# Nanobody design against a Bacillales DUF1273 protein

The starting design is a nanobody (VHH) of 122 residues, modelled against one face of a DUF1273 domain-containing protein from Bacillales.

Target: MEKAIIHIGFTGHRPKKLGGYNLNTQGYLNLQEDLETYIQRLLDAGFKEVVGHSGLALGGDTVWSKAILAMKEKHPGRVLFHAEIPMMEQPNAWFKQSDIDFWHEQVERADFKSVYGSLEGVDENKRRKLASKFLDLRNEGMLDHSDILLALYDGSSGGTGNAVKYAKKINLVTHTVHPSVYF

Starting design: QVQLVETGGGLVQAGGSLRLSCAASGNISNFFLVGWYRQAPGKQRELVAAILTTGISTYADSVQGRFTISRDNAKNAVYLQMNSLTPEDTAVYFCNAFGLPLRRGNRDDDYWGQGTQVTVSS

Numbering runs sequentially along each chain and follows no antibody scheme. All structures and binding effects described here are computed, and none is measured.

The binder's CDR2 lies along the target's N-terminus and covers target F47, I148 and V173. CDR1 rests on a helix bearing target Y38, R41, L42 and A45, and also reaches target H175 on a strand. CDR3 follows that helix toward target D34. Each trial makes several swaps in the working design, the best so far, and is compared with it.

## Trial 1

The swaps, both in CDR3, are L to R at position 102 and D to E at position 110. The old L102 grazes target D34 and Y182, and D110 grazes target R41.

The modelled interaction gets stronger, and both swaps enter the working design. Neither new side chain makes much contact, but binder D109 now forms a salt bridge with target R41, displacing a hydrogen bond from binder N96. The benefit may be indirect.

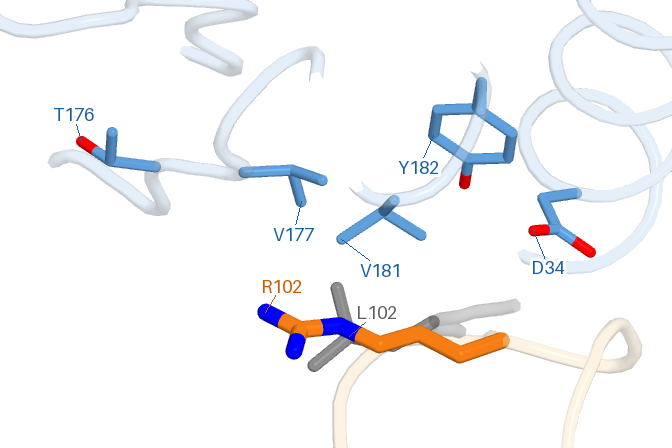
L to R at position 102 near target D34, V181 and Y182, with the old side chain gray, the new one orange and target residues blue. Only one of the repeated predictions is pictured each time, with dashes for its possible hydrogen bonds; some don't hold up in repeat predictions, and the text doesn't count them.

## Trial 2

This trial changes F to L at position 32, L to Q at 52, I to L at 56 and F to S at 98. F32 lies against target Y38, R41 and H175, and F98 against R41. L52 and I56 share target I6 and F47.

Computed binding goes down sharply, so the swaps are dropped. Q52 hydrogen-bonds to target Y38 but leaves L42, and CDR2 loses its backbone bonds to target M1. A polar amide in a hydrophobic patch is one plausible cost.

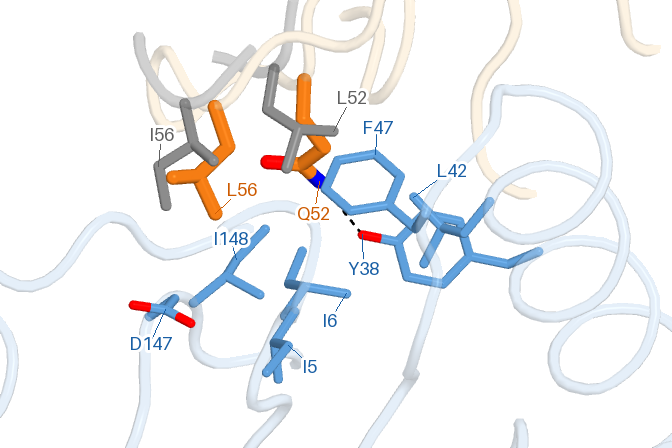
I to L at position 56 and L to Q at 52, with target I6, Y38, L42 and F47.

## Trial 3

The swaps are L to D at position 52, S to M at 57 and L to N at 100. L52 nestles among target I6, L42 and F47, the S57 backbone bonds to target M1 and K3, and L100 covers target Y38 and H175.

The variant scores far below the working design and is discarded. It has no reliable modelled placement, so its contacts are unknown. Burying an aspartate among nonpolar side chains would probably be costly.

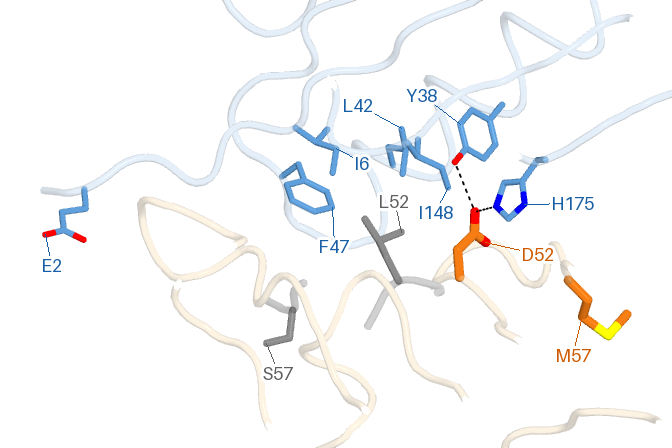
L to D at position 52 and S to M at 57, with target E2, I6, L42 and F47.

## Trial 4

Here the binder takes L to R at position 33, S to L at 57, L to I at 100 and R to H at 104. L33 rests on target R41 and A45, and R104 brushes target N30 and V181. S57 and L100 sit as in trial 3.

The result is a large predicted loss, and nothing is kept. Again the binder's position is uncertain. R33 might be repelled by target R41, though any of the swaps could contribute.

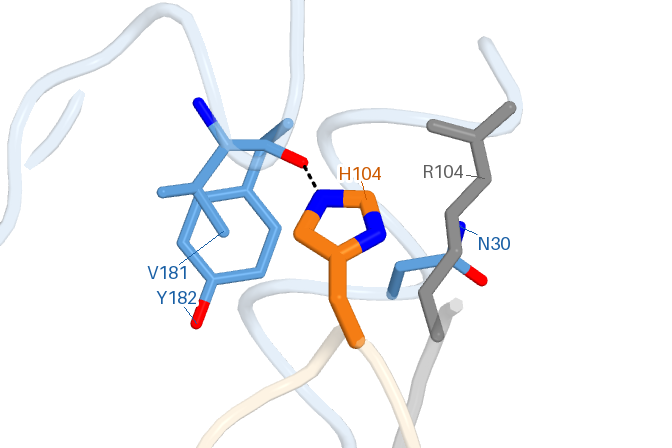
R to H at position 104, with target N30, V181 and Y182.

## Trial 5

This set is L to Y at position 52, F to S at 98 and P to R at 101. L52 fills the patch at target I6, L42 and F47, F98 leans on target R41, and P101 lies along target D34, T37 and Y38.

It is predicted to be strongly deleterious and is set aside. No dependable complex emerges. Tyrosine may be too bulky for the leucine's place, while serine gives up an aromatic surface.

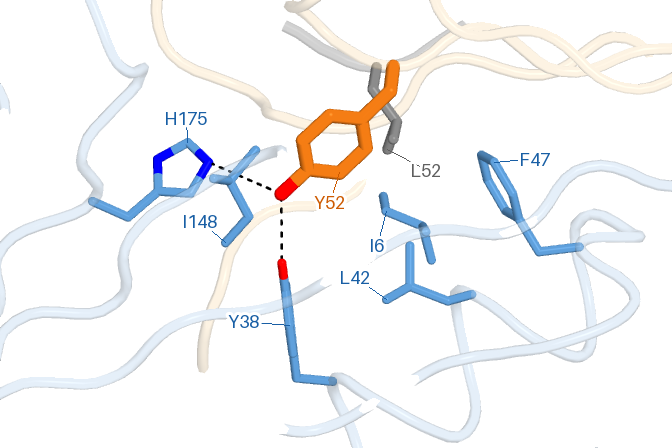
L to Y at position 52, with target I6, L42, F47 and I148.

## Trial 6

The swaps are L to I at position 33, T to Y at 54 and D to I at 109. L33 meets target R41 and A45, T54 meets target I148 and V173, and D109 pairs with target R41.

Computed binding falls a long way, leaving the working design unchanged. I33 still reaches target R41, but Y54 only skims target V173 and I109 cannot form a salt bridge. Poor fit of the large ring at 54 may be part of the cost.

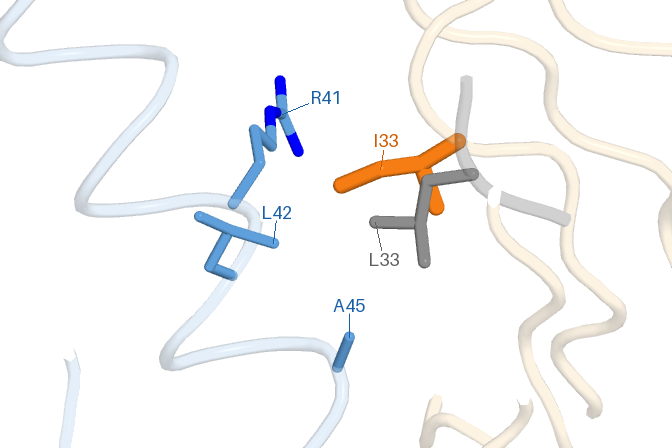
L to I at position 33, with target R41, L42 and A45.

## Trial 7

All swaps fall in CDR2: T to S at position 53, T to N at 54 and S to T at 57. T53 touches target H175, T54 touches target I148 and V173, and the S57 backbone bonds to target M1 and K3.

This variant scores above the working design and replaces it. S53 hydrogen-bonds to target H175, and N54 bonds to the backbone of target D147 while keeping the old contacts. These small polar side chains appear to suit the edge of the hydrophobic patch, even though T57 sits more loosely.

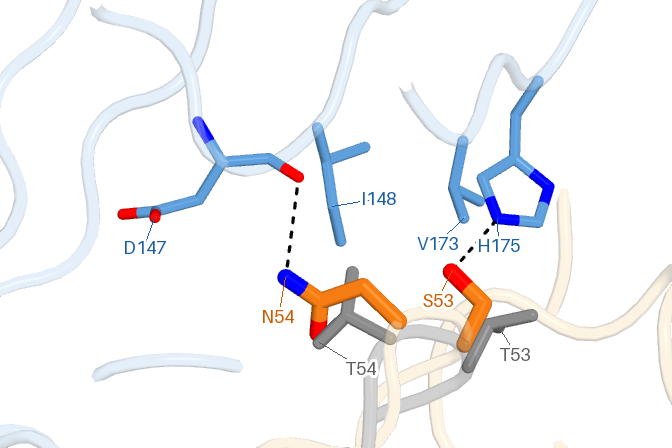
T to N at position 54 and T to S at 53, with target D147, I148, V173 and H175.

## Trial 8

The trial combines S to L at position 53, I to R at 56, P to E at 101 and R to F at 102. S53 bonds to target H175, and I56 covers target K3, I6 and F47. P101 and, more faintly, R102 touch target V181.

The modelled interaction gets much weaker, and the set is rejected. The binder moves, with R56 pairing with target D147 and F102 reaching target L31, L35 and L150. Those additions apparently fail to repay the lost H175 bond from position 53 and the lost hydrophobic cover from 56.

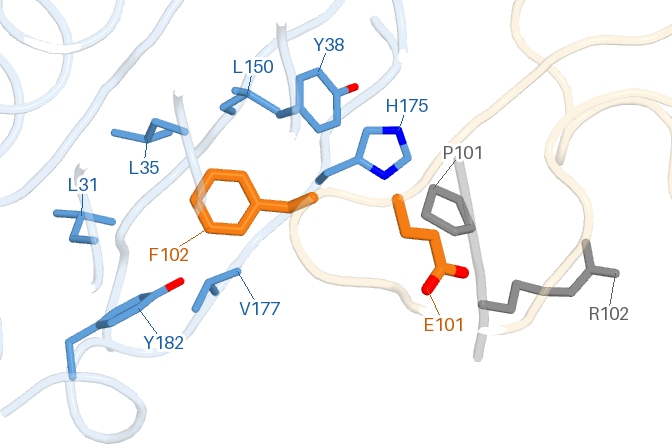
R to F at position 102 and P to E at 101, with target L31, L35, H175 and Y182 and the old binder overlaid on the new pose.

## Trial 9

The swaps are N to Y at position 54, F to L at 98 and R to F at 103. N54 bonds to the backbone of target D147, F98 spans target T37, Y38 and R41, and R103 just reaches target V181.

A large predicted loss follows, so none is retained. The binder repositions, F103 meets target Y182, and L98 keeps only target R41. Y54 makes no lasting contact and binder S53 leaves target H175. As in trial 6, tyrosine seems ill suited to position 54.

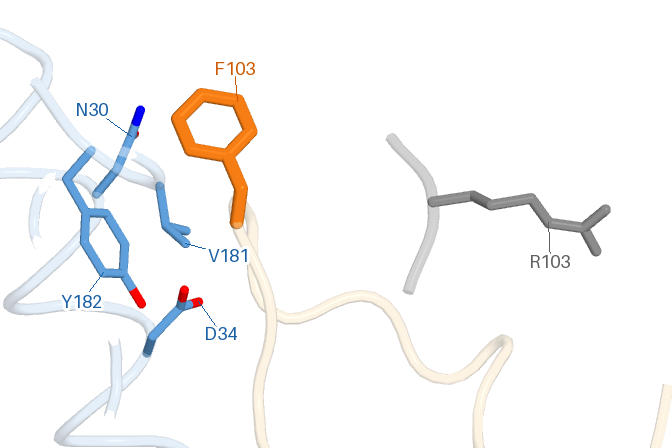
R to F at position 103, with target D34, V181 and Y182 and the old binder overlaid on the new pose.

## Trial 10

This trial makes F to N at position 32, T to N at 57, R to V at 102 and R to L at 104. F32 contacts target L42, I148 and H175. T57 skims the target's N-terminus, R102 skims target V181, and R104 bonds to the backbone of target S180 and F183.

Computed binding drops steeply, and the working design stays. N57 gains bonds to the target's N-terminal backbone, but V102 and L104 sit clear of the target. N32 leaves target L42 and I148, which suggests that the aromatic ring is missed.

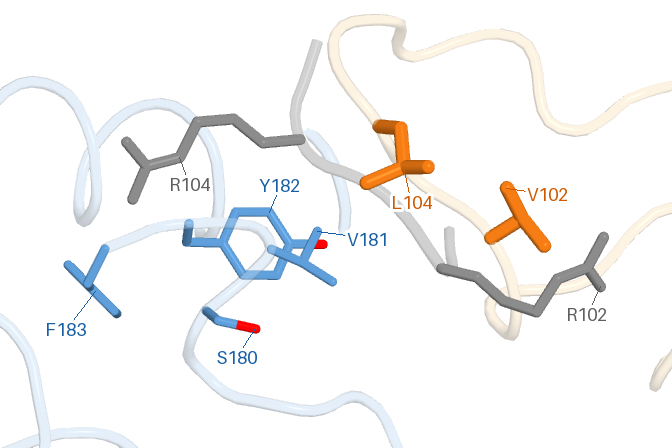
R to L at position 104 and R to V at 102, with target S180, V181 and F183.

## Trial 11

The swaps are I to W at position 56 and R to W at 104. I56 lies on target K3, I6 and F47, and R104 on target V181 and F183.

The pair scores far below the working design and is dropped. W56 keeps the old partners, while W104 pushes in among target F10, L31, L35 and L152. The binder shifts, pulling its L52 off target I6. The ring's many contacts may come at the price of disturbing the target's core and the main interface.

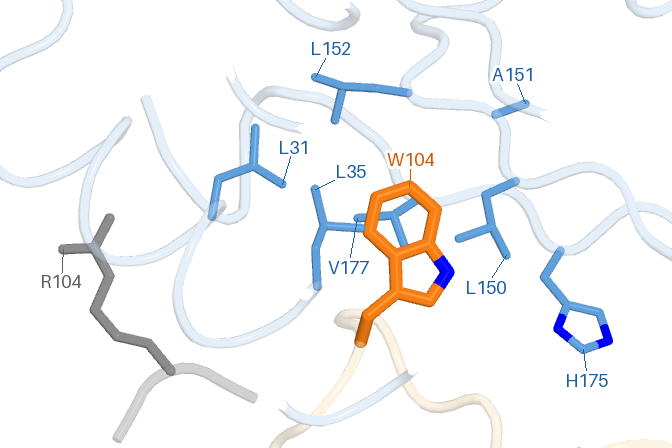
R to W at position 104, with target L31, L35, L150 and L152 and the old binder overlaid on the new pose.

## Trial 12

The binder takes N to E at position 30, T to N at 58, F to Y at 98 and D to R at 109. Its N30 backbone bonds to target H175. T58 bonds to the backbone of target A45 and touches F47, F98 spans target T37, Y38 and R41, and D109 now has no stable partner.

The combination is predicted to be beneficial and becomes the working design. N58 keeps the bond and adds target G46, while Y98 keeps target R41. E30 and R109 contact little or nothing. Binder F32 regains target Y38 and R41, and binder G55 bonds to target M1 again. Better overall seating may explain the gain, but no single swap can be credited.

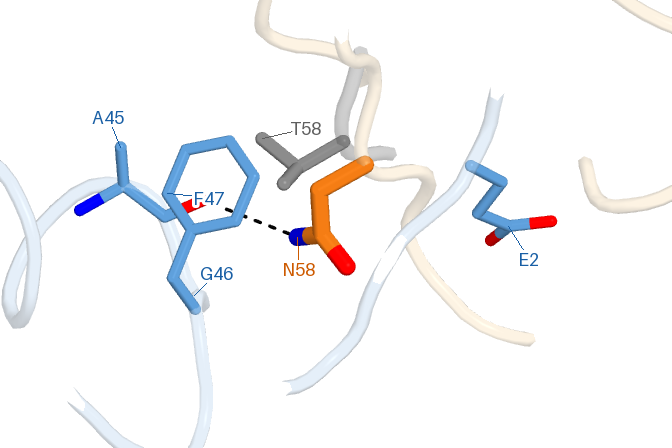
T to N at position 58, with target A45, G46 and F47.

## Trial 13

The swaps are L to K at position 52, L to R at 100 and D to E at 108. L52 contacts target I6, F47 and I148, L100 contacts target Y38, H175 and V177, and D108 grazes target R41.

The modelled interaction weakens greatly, and the variant is discarded. Its placement is too uncertain to read. Charges replacing both leucines on largely nonpolar surfaces are a likely cause.

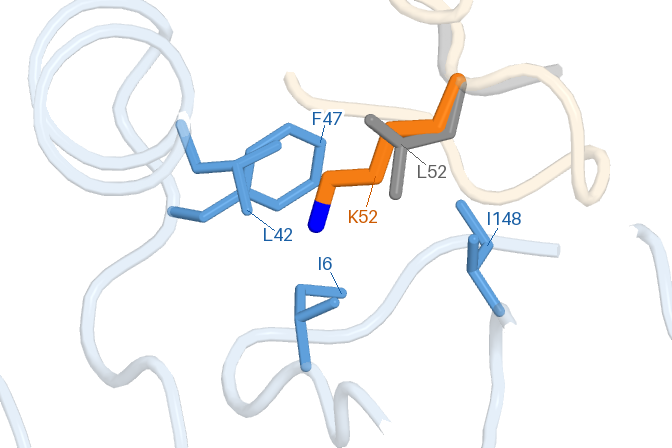
L to K at position 52, with target I6, L42, F47 and I148 and the variant overlaid on the earlier design's pose.

## Trial 14

This set is T to I at position 57, L to Y at 100, R to Q at 104 and R to P at 107. T57 bonds through its backbone to target M1, and L100 sits as in trial 13. R104 brushes the target's C-terminus, and R107 forms salt bridges with target E33 and D34.

The swaps are predicted to be about neutral and are not adopted. I57 keeps the backbone bond and adds target E2. All the new CDR3 side chains lose touch with the target, while binder F32 gains target I148 and binder L52 gains target L42. Either these gains compensate or the lost contacts matter little.

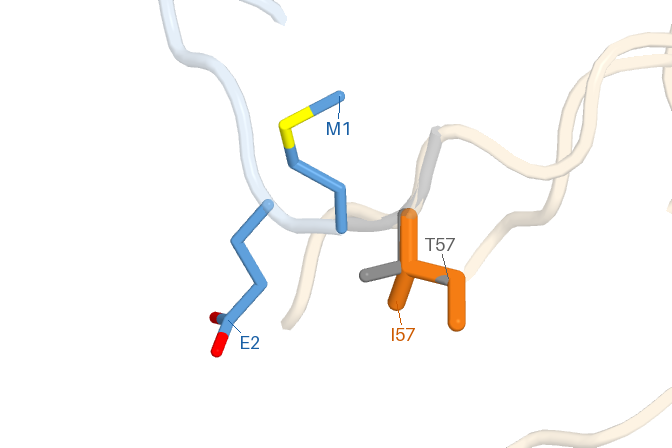
T to I at position 57, with target M1 and E2.

## Trial 15

The swaps are Y to I at position 59, R to Y at 102 and R to S at 103. Y59 rests against target E2, and both arginines lightly touch target V181.

Computed binding goes down, so the working design stands. I59 adds a backbone bond to target E2, Y102 meets target Y182, and S103 has no lasting contact. Binder G55 loses its bond to target M1, but the contacts offer no clear explanation.

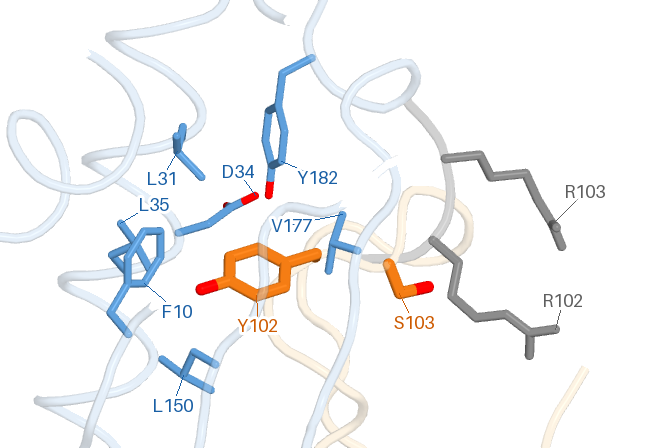
R to Y at position 102 and R to S at 103, with target D34, V177 and Y182 and the old binder overlaid on the new pose.

## Trial 16

Here the changes are Y to W at position 59 and L to P at 100. Y59 touches target E2, and L100 touches target Y38, H175 and V177.

This is a predicted loss, and neither swap is kept. W59 stays on target E2, but the bond from binder Q64 to that residue disappears, and P100 makes only glancing contact. Since trial 14 tolerates losing the contacts at 100, proline's backbone constraint or the change at 59 may matter more.

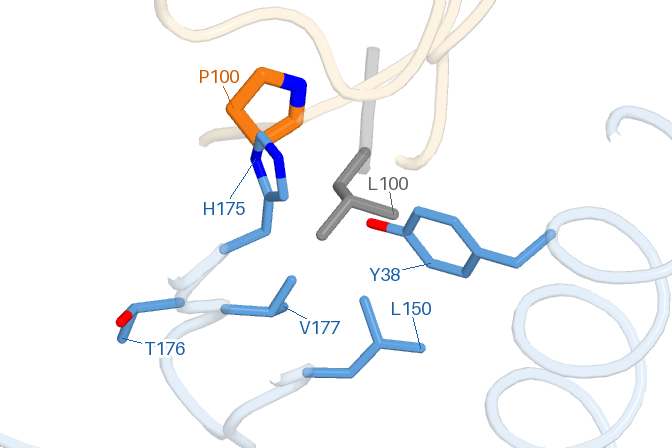
L to P at position 100, with target Y38, H175 and V177.

## Trial 17

The swaps are F to N at position 31, S to G at 53 and Y to R at 59. F31 grazes target H175, S53 hydrogen-bonds to it, and Y59 lies on target E2.

The variant scores below the working design and is dropped. N31 contacts target H175 and R59 forms a salt bridge with target E2. However, G53 has no hydroxyl to offer, and binder F32 loses target Y38, R41 and H175. Those losses probably outweigh the new charge pair.

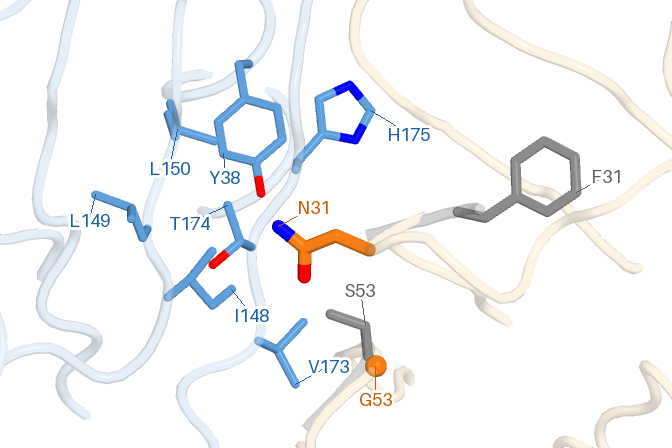
F to N at position 31 and S to G at 53, with target Y38, V173 and H175 and the old binder overlaid on the new pose.

## Trial 18

This trial makes F to M at position 32, P to V at 101, R to E at 104 and R to P at 107. F32 covers target Y38, R41 and H175, and P101 touches target D34. R104 brushes the target's C-terminus, and R107 pairs with target E33 and D34.

The modelled interaction gets weaker, and the swaps are not kept. M32 loses target R41, V101 leaves target D34, and E104 and P107 make no stable contact. Because P107 also appears in the neutral trial 14, the other swaps are likelier causes.

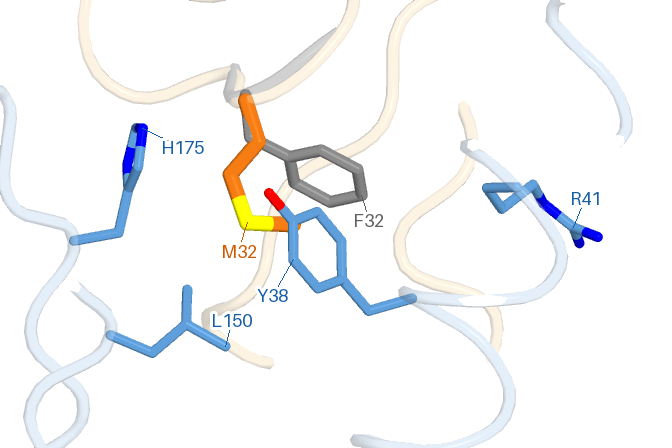
F to M at position 32, with target Y38, R41 and H175.

## What the predictions favor

The best design comes from trial 12 and also carries the swaps of trials 1 and 7. Its computed binding is far above that of the start, and its interface is predicted with confidence.

Final design: QVQLVETGGGLVQAGGSLRLSCAASGNISEFFLVGWYRQAPGKQRELVAAILSNGITNYADSVQGRFTISRDNAKNAVYLQMNSLTPEDTAVYFCNAYGLPRRRGNRDREYWGQGTQVTVSS

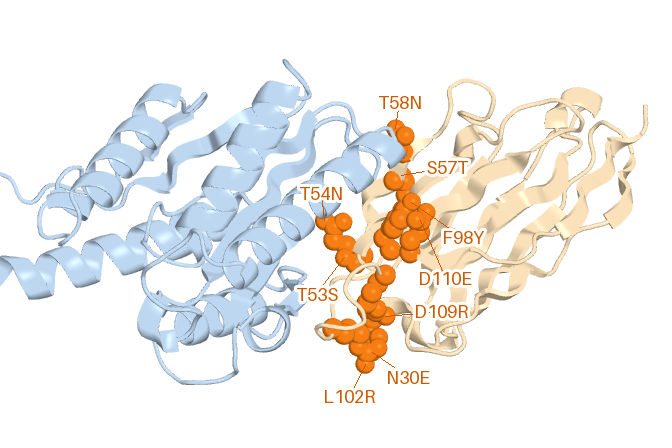
The final complex, with the target pale blue, the binder pale orange and side chains that differ from the start as orange spheres.

No swap is tested alone, so these preferences are inferred from combinations. The predictions favor an aliphatic centre in CDR2, with binder L52 and I56 covering the patch around target I6 and F47. Every variant that replaces either fares much worse. Around it they favor small polar side chains: binder S53 for target H175, and N54 and N58 for the backbones of target D147 and A45. Position 57 bonds to the target's N-terminus through its backbone and seems more tolerant.

Against the target helix, the favored binder residues are F32, L33, an aromatic at 98 and P101. Binder Y59 is best left beside target E2. Salt bridges from binder R107 to target E33 and D34, and from binder E110 to target R41, complete the interface, although the R107 contacts and those of binder L100 appear dispensable in one combination.

The predictions disfavor polar, charged or bulkier residues at binder position 52, tyrosine at 54, and large rings at 102 or 104 whose extra contacts come with a displaced binder.